# Designing a minibinder for a bacterial clan AA aspartic protease

The target is a bacterial clan AA aspartic protease of the AF_0612 family.

Target sequence: MGEVRTTLLLANTLDASKPGLEVDGLVDTGAVMPMLPRDVIDKLEIPIIDKAIVTLANEKSEEMDVAGPITMTIGDRKMFGSCLVGAVKSESLIGQIVLESLDLIVDCARGALRTRPESPAYPSYKLKSCQFDH

Starting binder: MSEIEKIYEKIEKLFEKYAKKGEELRVRLDYDEENGRVYGEAILRLPKGIAASKQIFVKKLSEFFEAVKEFLKFAYNIMYEELKKQ

Predicted starting complex, target first:
């Protein structure tokens, strides 16, 4: 089972006059937030809106910029959100929030993302979910 | 009822008051009492494959509801502008 990759269309949510950018996104189900390279964020002129403390694989914490709002499109599904800003020319990572927001699942047998089954299954009713720490 | 449950109830009532048919809201909240940090995730999905999401970081549990409310205002505005284009 190899890497799962998909075409990710990126755009500046606040300035539609700027052309979008296609990147090859690597699905990383171990990550919560998407992460995009700084050169991509700079090219799209997406604002830095916050900072986040991220625990790296070596267990050290690092402060990373958060950029947004950014428009992210995979296939016919589009979302507005934010992302962590990674190093120049690093991988574009698709995290759990993107998959959950766009209702996409990993098809391990095909090494690809796919939508829910083809029935009329796009949710058309109100749902909510809540989680408690305890 | 715990304070967290009261916050979820407030969010639920807010969403039920203004939500249209086919819209979905998911909210998760993790409260780190030891360090006084609140982490949250909010995802709003509309029909036609359009969504918005926000990671919420606040220093007090009492701030979480207002953060979700601000997210919903922003998300509804931007997502309905996108729907008009279709």
């Amino acid at each position: 089972m190899g890497e799962v990759r998909t075409t990710l269309l990126l755009a500046n949510t606040l300035d539609a006059s700027k052309p979008g950018l296609e990147v090859d996104g690597l699905v990383d189900t171990g990550a919560v937030m998407p992460m995009l390279p700084r050169d991509v964020i700079d090219k799209l002129e997406i604002p830095i809106i916050d900072k986040a403390i991220v625990t790296l694989a070596n267990e050290k914490s690092e402060e990373m910029d958060v950029a947004g709002p950014i428009t992210m499109t995979i296939g016919d599904r589009k979302m507005f959100g934010s992302c962590l800003v990674g190093a120049v020319k690093s991988e574009s990572l698709i995290g759990q929030i993107v998959l959950e927001s766009l209702d996409l699942i990993v098809d391990c047998a095909r090494g690809a993302l796919r939508t829910r089954p083809e029935s009329p299954a796009y949710p058309s009713y109100k749902l909510k979910s809540c989680q408690f720490d305890h | 009822m715990s304070e967290i449950e009261k916050i979820y109830e407030k969010i639920e009532k807010l969403f039920e008051k203004y939500a249209k048919k086919g819209e979905e809201l998911r909210v998760r909240l993790d409260y780190d009492e030891e360090n006084g940090r609140v982490y949250g995730e909010a995802i709003l999905r509309l029909p036609k494959g359009i969504a918005a999401s926000k990671q919420i970081f606040v220093k007090k549990l009492s701030e979480f509801f207002e953060a979700v409310k601000e997210f919903l205002k922003f998300a509804y505005n931007i997502m309905y502008e996108e729907l008009k284009k279709q």

Every structure here is computed rather than measured, and every effect on binding reflects how a prediction model judges the interface.

## The binder's strands and first helix

What happens when the binder's third strand takes S53R and Q55D?

The pair is predicted to destabilize the complex greatly, so the starting design remains the current lead. Binder R53 keeps the backbone hydrogen bond to target F80 and reaches target I97, but D55 gives up the packing of Q55 against target M33 and I97. Charged groups may suit this hydrophobic patch poorly, though neither edit is tested alone.

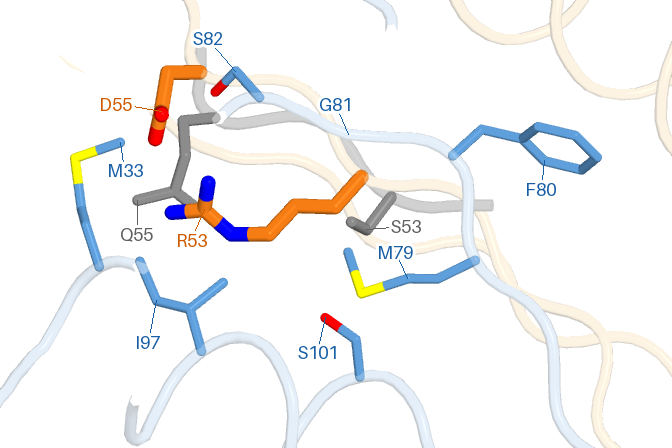
S53R and Q55D near target M33, F80 and I97, with old side chains in gray, new ones in orange and target residues in blue. These views use one predicted model apiece and draw its polar contacts as dashes; the text follows the consensus of the predictions, so the two can differ.

How do E5H and Y8W in the first helix compare with the lead?

Predicted stability is about the same, and neither edit is kept. Binder position 5 has no steady target contact either way, while the ring at position 8 moves from target F132 to S129, apparently an even trade.

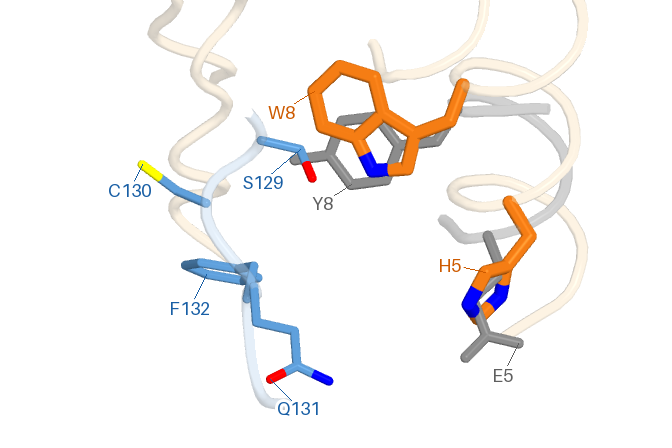
Y8W and E5H, shown with target S129 through F132.

What does P47Y, in the second strand, do?

It is expected to make neither a stronger nor a weaker binder, and the lead stands. The pose moves, but neither proline nor tyrosine holds a lasting contact with the target, which may explain the indifference.

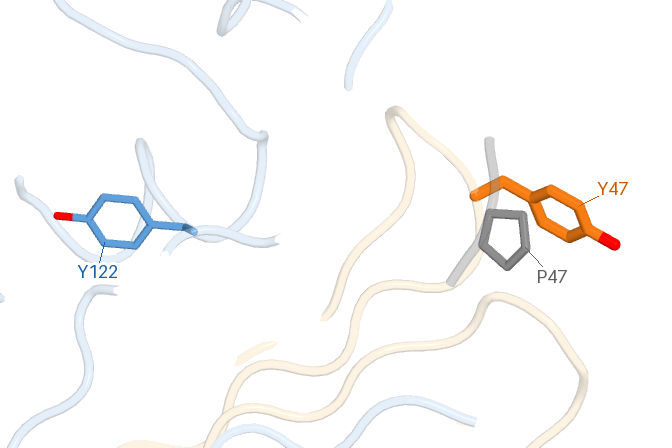
P47Y, shown with target Y122.

How does the third strand respond to A52L?

This step is expected to give a weaker binder and is dropped. Leucine rests on target F80 as alanine does, but the binder shifts: its F74 leaves target P69, and its I78 leaves target T13 and F80. A larger side chain here probably crowds the second helix off its hydrophobic footing.

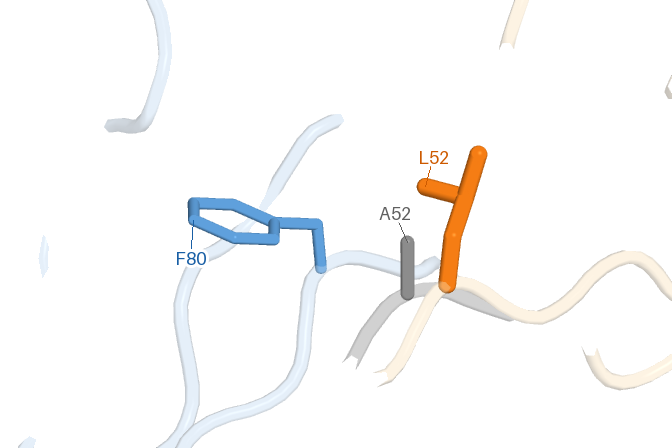
A52L beside target F80.

What follows from R28Q in the first strand together with L46Y in the second?

The complex is predicted to be about as stable as before, so the lead is unchanged. Binder R28 loses its salt bridge to target E100, and position 46 has no steady contact in either form. That bridge seems dispensable here, perhaps because binder R26 also pairs with target E100.

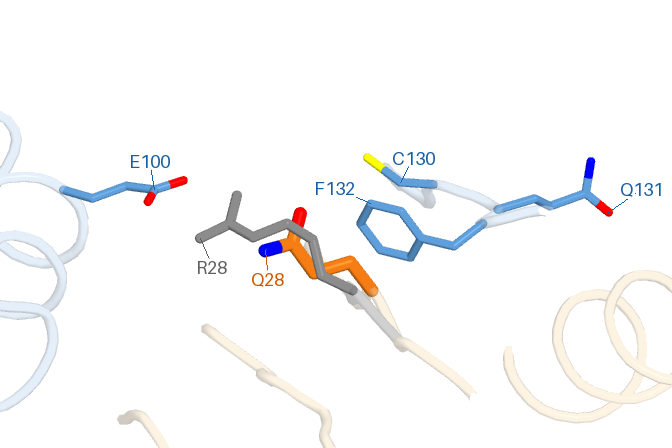
R28Q, shown with target E100 and C130 through F132.

## The loop after the first helix and the face of the sheet

What is the effect of G22Y in the loop before the first strand?

It is predicted to destabilize the complex and is not kept. Binder G22 only grazes target S124, and tyrosine does no more at target L127, although the shifted binder gains packing on target C130 and F132. The contacts do not explain the loss; the loop may need backbone angles that glycine adopts most easily.

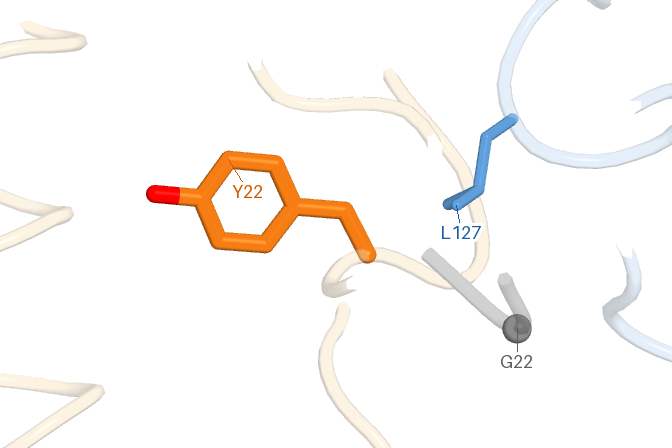
G22Y near target L127, with the old binder laid onto the new pose.

How does the design fare with I43E in the second strand?

A far weaker binder is expected, and isoleucine stays. Binder I43 lies against target E100 and S101. Glutamate loses that packing and puts a negative charge beside target E100, so repulsion probably adds to the cost of removing a well-fitted nonpolar group.

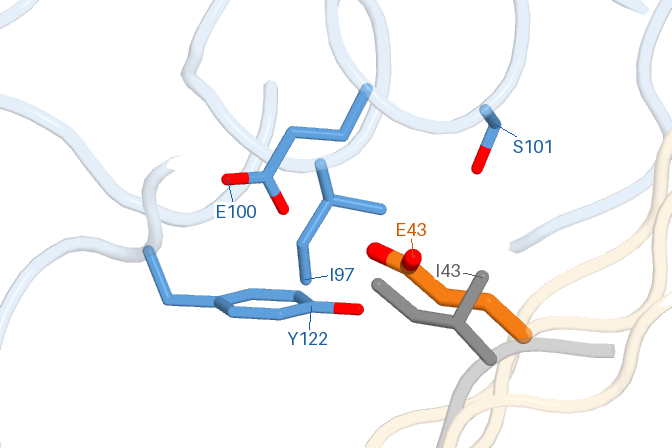
I43E, shown with target I97, E100 and S101.

What about I43Y and A52R in the sheet, combined with E82G in the second helix?

Together they are predicted to destabilize the complex severely and are discarded. In the lead, binder I43 meets target E100 and S101, binder A52 and E82 touch target F80, and E82 forms a salt bridge with target K78. The variant cannot be placed reliably, so its contacts are unknown. Crowding in the sheet and loss of the bridge are both plausible causes.

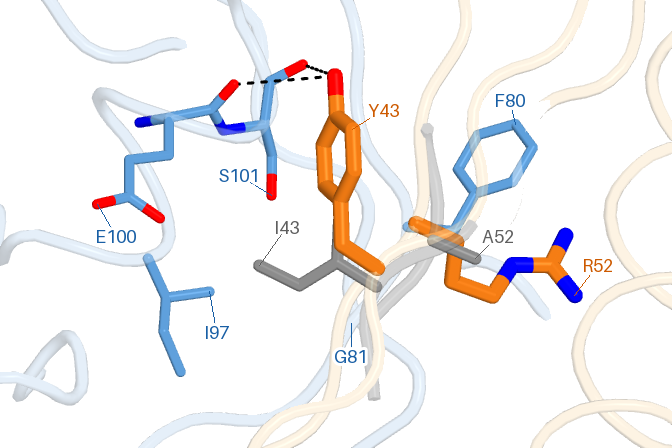
I43Y and A52R, shown with target F80, E100 and S101.

What does F57R, farther along the third strand, change?

It is predicted to stabilize the complex, and this design becomes the current lead. Binder F57 has no steady target contact, whereas arginine hydrogen-bonds to the backbone of target K51, which a phenyl ring cannot do. The pose also shifts, bringing binder Y8 to target L127 and K128 and binder E12 to target Y125, so the benefit may extend beyond the new bond.

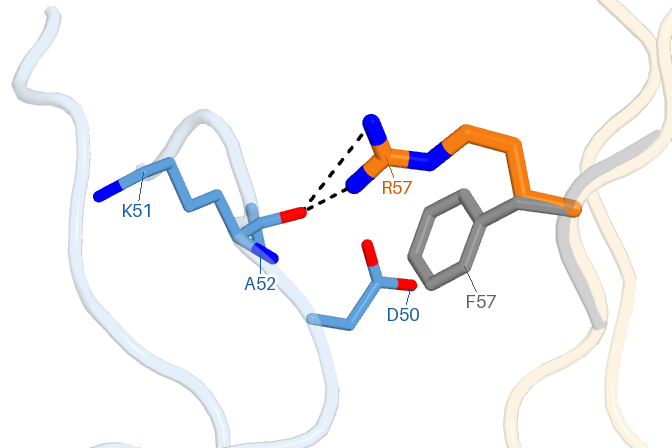
F57R near target D50 and K51, with the old binder laid onto the new pose.

## The first strand and the target's C-terminal segment

How do G22W, R26E and R57A act together?

The result is expected to be a much weaker binder, and the lead stands. Binder W22 loses glycine's glancing contact with target S119 through P123. Binder E26 touches target Q131 but lacks arginine's salt bridge to target E100, and binder A57 loses the bond to target K51. Earlier steps cast suspicion on both the loop edit and the removal of R57, but their shares cannot be separated.

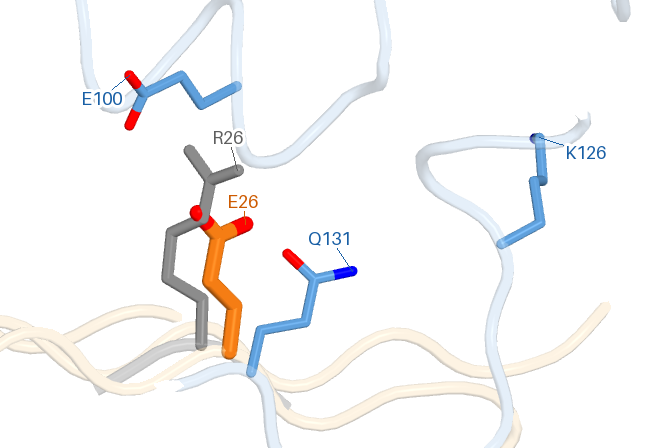
R26E, shown with target E100, K126 and Q131.

What comes of pairing E23Q in the first strand with A52K in the third?

This step is predicted to destabilize the complex sharply and is rejected. Beforehand, binder E23 pairs through its backbone with target S124, and binder A52 just brushes target F80; afterwards, no dependable pose emerges. Glutamine could make the same backbone bond, so lysine is the likelier cause, in line with the other large replacements at position 52.

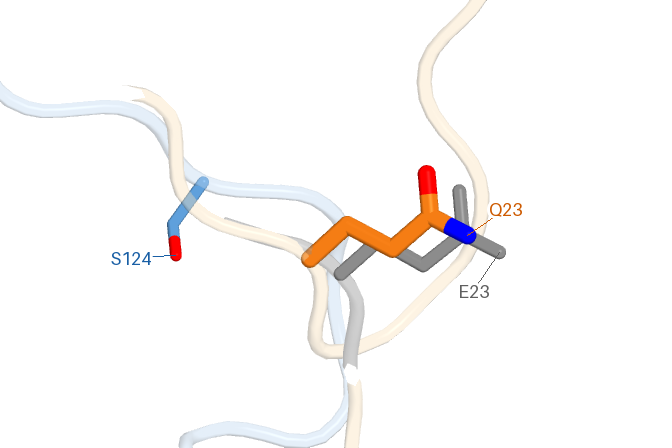
E23Q, shown with target S124.

Where do Y8M, R26Q and I78L leave the design?

Expected binding strength is essentially unchanged, and the edits are not carried forward. Binder M8 still touches target L127 but loses tyrosine's contacts with target K128 and S129. Binder Q26 replaces the salt bridge to target E100 with a hydrogen bond, and binder L78 covers target T13 and F80 as isoleucine does. New backbone bonds from binder Y31 to target C130 and F132 may offset the losses.

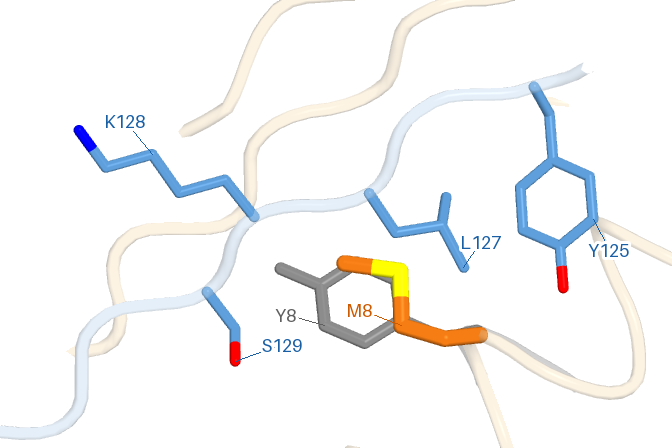
Y8M, shown with target L127, K128 and S129.

What is the outcome of L25F, R26E and R57L?

A weaker binder is expected, so the lead is retained. Binder F25 keeps a backbone bond to target K126, loses the one to S124, and shifts its packing from target Y125 to L127. Binder E26 bridges to target K128 in place of E100, while binder L57 loses the bond to target K51. The new charge pair apparently fails to repay what is given up.

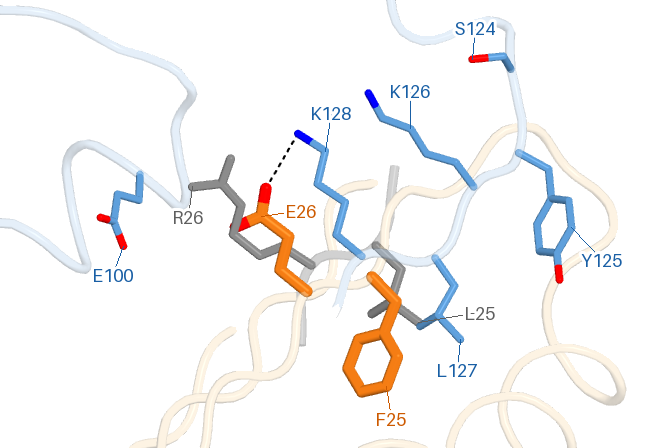
L25F and R26E, shown with target E100 and S124 through K128.

## Around the target's I97–S101 helix and R77–G81 strand

How does the binder take I43H, K48H and A51F?

These edits are predicted to destabilize the complex greatly, and none is kept. In the lead, binder I43 and A51 both sit against target S101, A51 makes backbone bonds with target K78 and F80, and binder K48 skims target D76 from a loop. The variant has no trustworthy pose. One inference is that rings at positions 43 and 51 overfill the space beside target S101 and disturb the strand pairing.

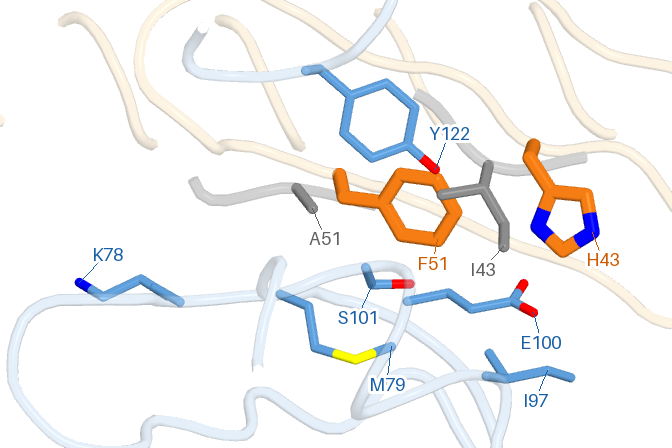
A51F and I43H, shown with target K78, E100 and S101.

What results from E12K in the first helix, with D30E and E41N in the sheet?

This design is expected to be a stronger binder and takes over as the current lead. Binder N41 keeps the packing on target I97 without placing a like charge near target E100, and binder I43 regains contact with that glutamate. Binder position 12 moves from target Y125 to F132, while position 30 lets go of target C130. Relief of repulsion is a reasonable explanation, but no edit is isolated and the pose changes too.

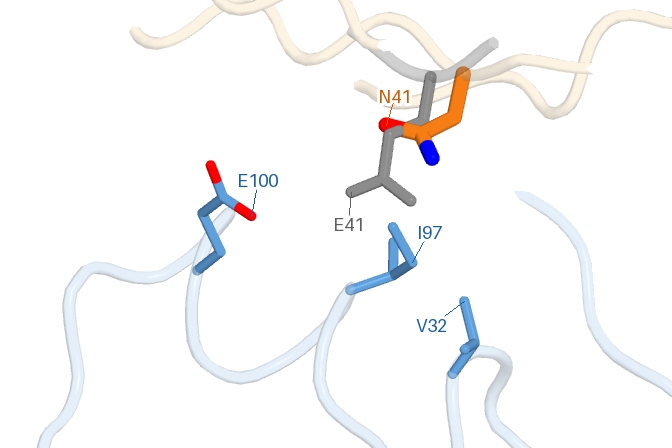
E41N, shown with target V32, I97 and E100.

What do G49N and I50L do where a loop enters the third strand?

They are predicted to stabilize the complex, and both join the lead. Binder N49 preserves glycine's backbone bond to target K78, adds a hydrogen bond to target D76 and leans on target R77. Binder L50 settles against target K78, which isoleucine only grazes. The pair seems to reinforce the strand pairing with side-chain contacts, though the credit cannot be divided.

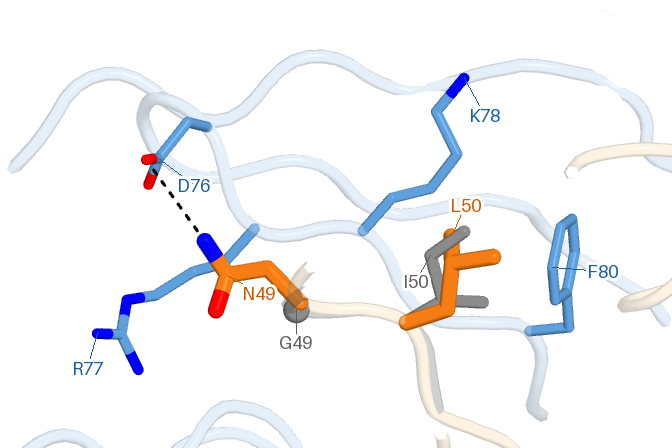
G49N and I50L, shown with target D76, R77, K78 and F80.

## The whole interface

The best design carries E12K, D30E, E41N, G49N, I50L and F57R, and is expected to be a far stronger binder than the starting design.

Final binder: MSEIEKIYEKIKKLFEKYAKKGEELRVRLEYDEENGRVYGNAILRLPKNLAASKQIRVKKLSEFFEAVKEFLKFAYNIMYEELKKQ

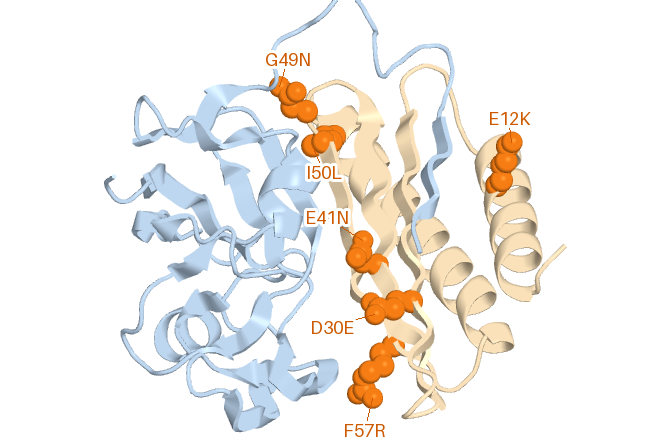
The whole final complex, with the target in pale blue, the binder in pale orange and side chains that differ from the start as orange spheres.

The predictions favor a binder that pairs its edge strands with the target's backbone: positions 49, 51 and 53 with target K78 and F80, and positions 22 to 29 with target L127 through D133. The latter pairing changes register between designs, so its details are less certain. Hydrophobic side chains support both edges, with binder Y8 and I11 on target F132, and binder I78 and M79 on target F80.

Against the target's I97–S101 helix, they favor isoleucine at binder position 43 and, on the evidence of combined edits, neutral amides at 41 and 55, alanine at 51 and a hydrogen-bond donor at 26. Asparagine at 49 with leucine at 50 suits target D76 through K78. Arginine is favored at 57, although its bond to target K51 is not seen in the final model.

The predictions argue against acidic side chains facing target E100, the R53 and D55 combination near target M33 and I97, and bulky replacements for binder G22 or A52.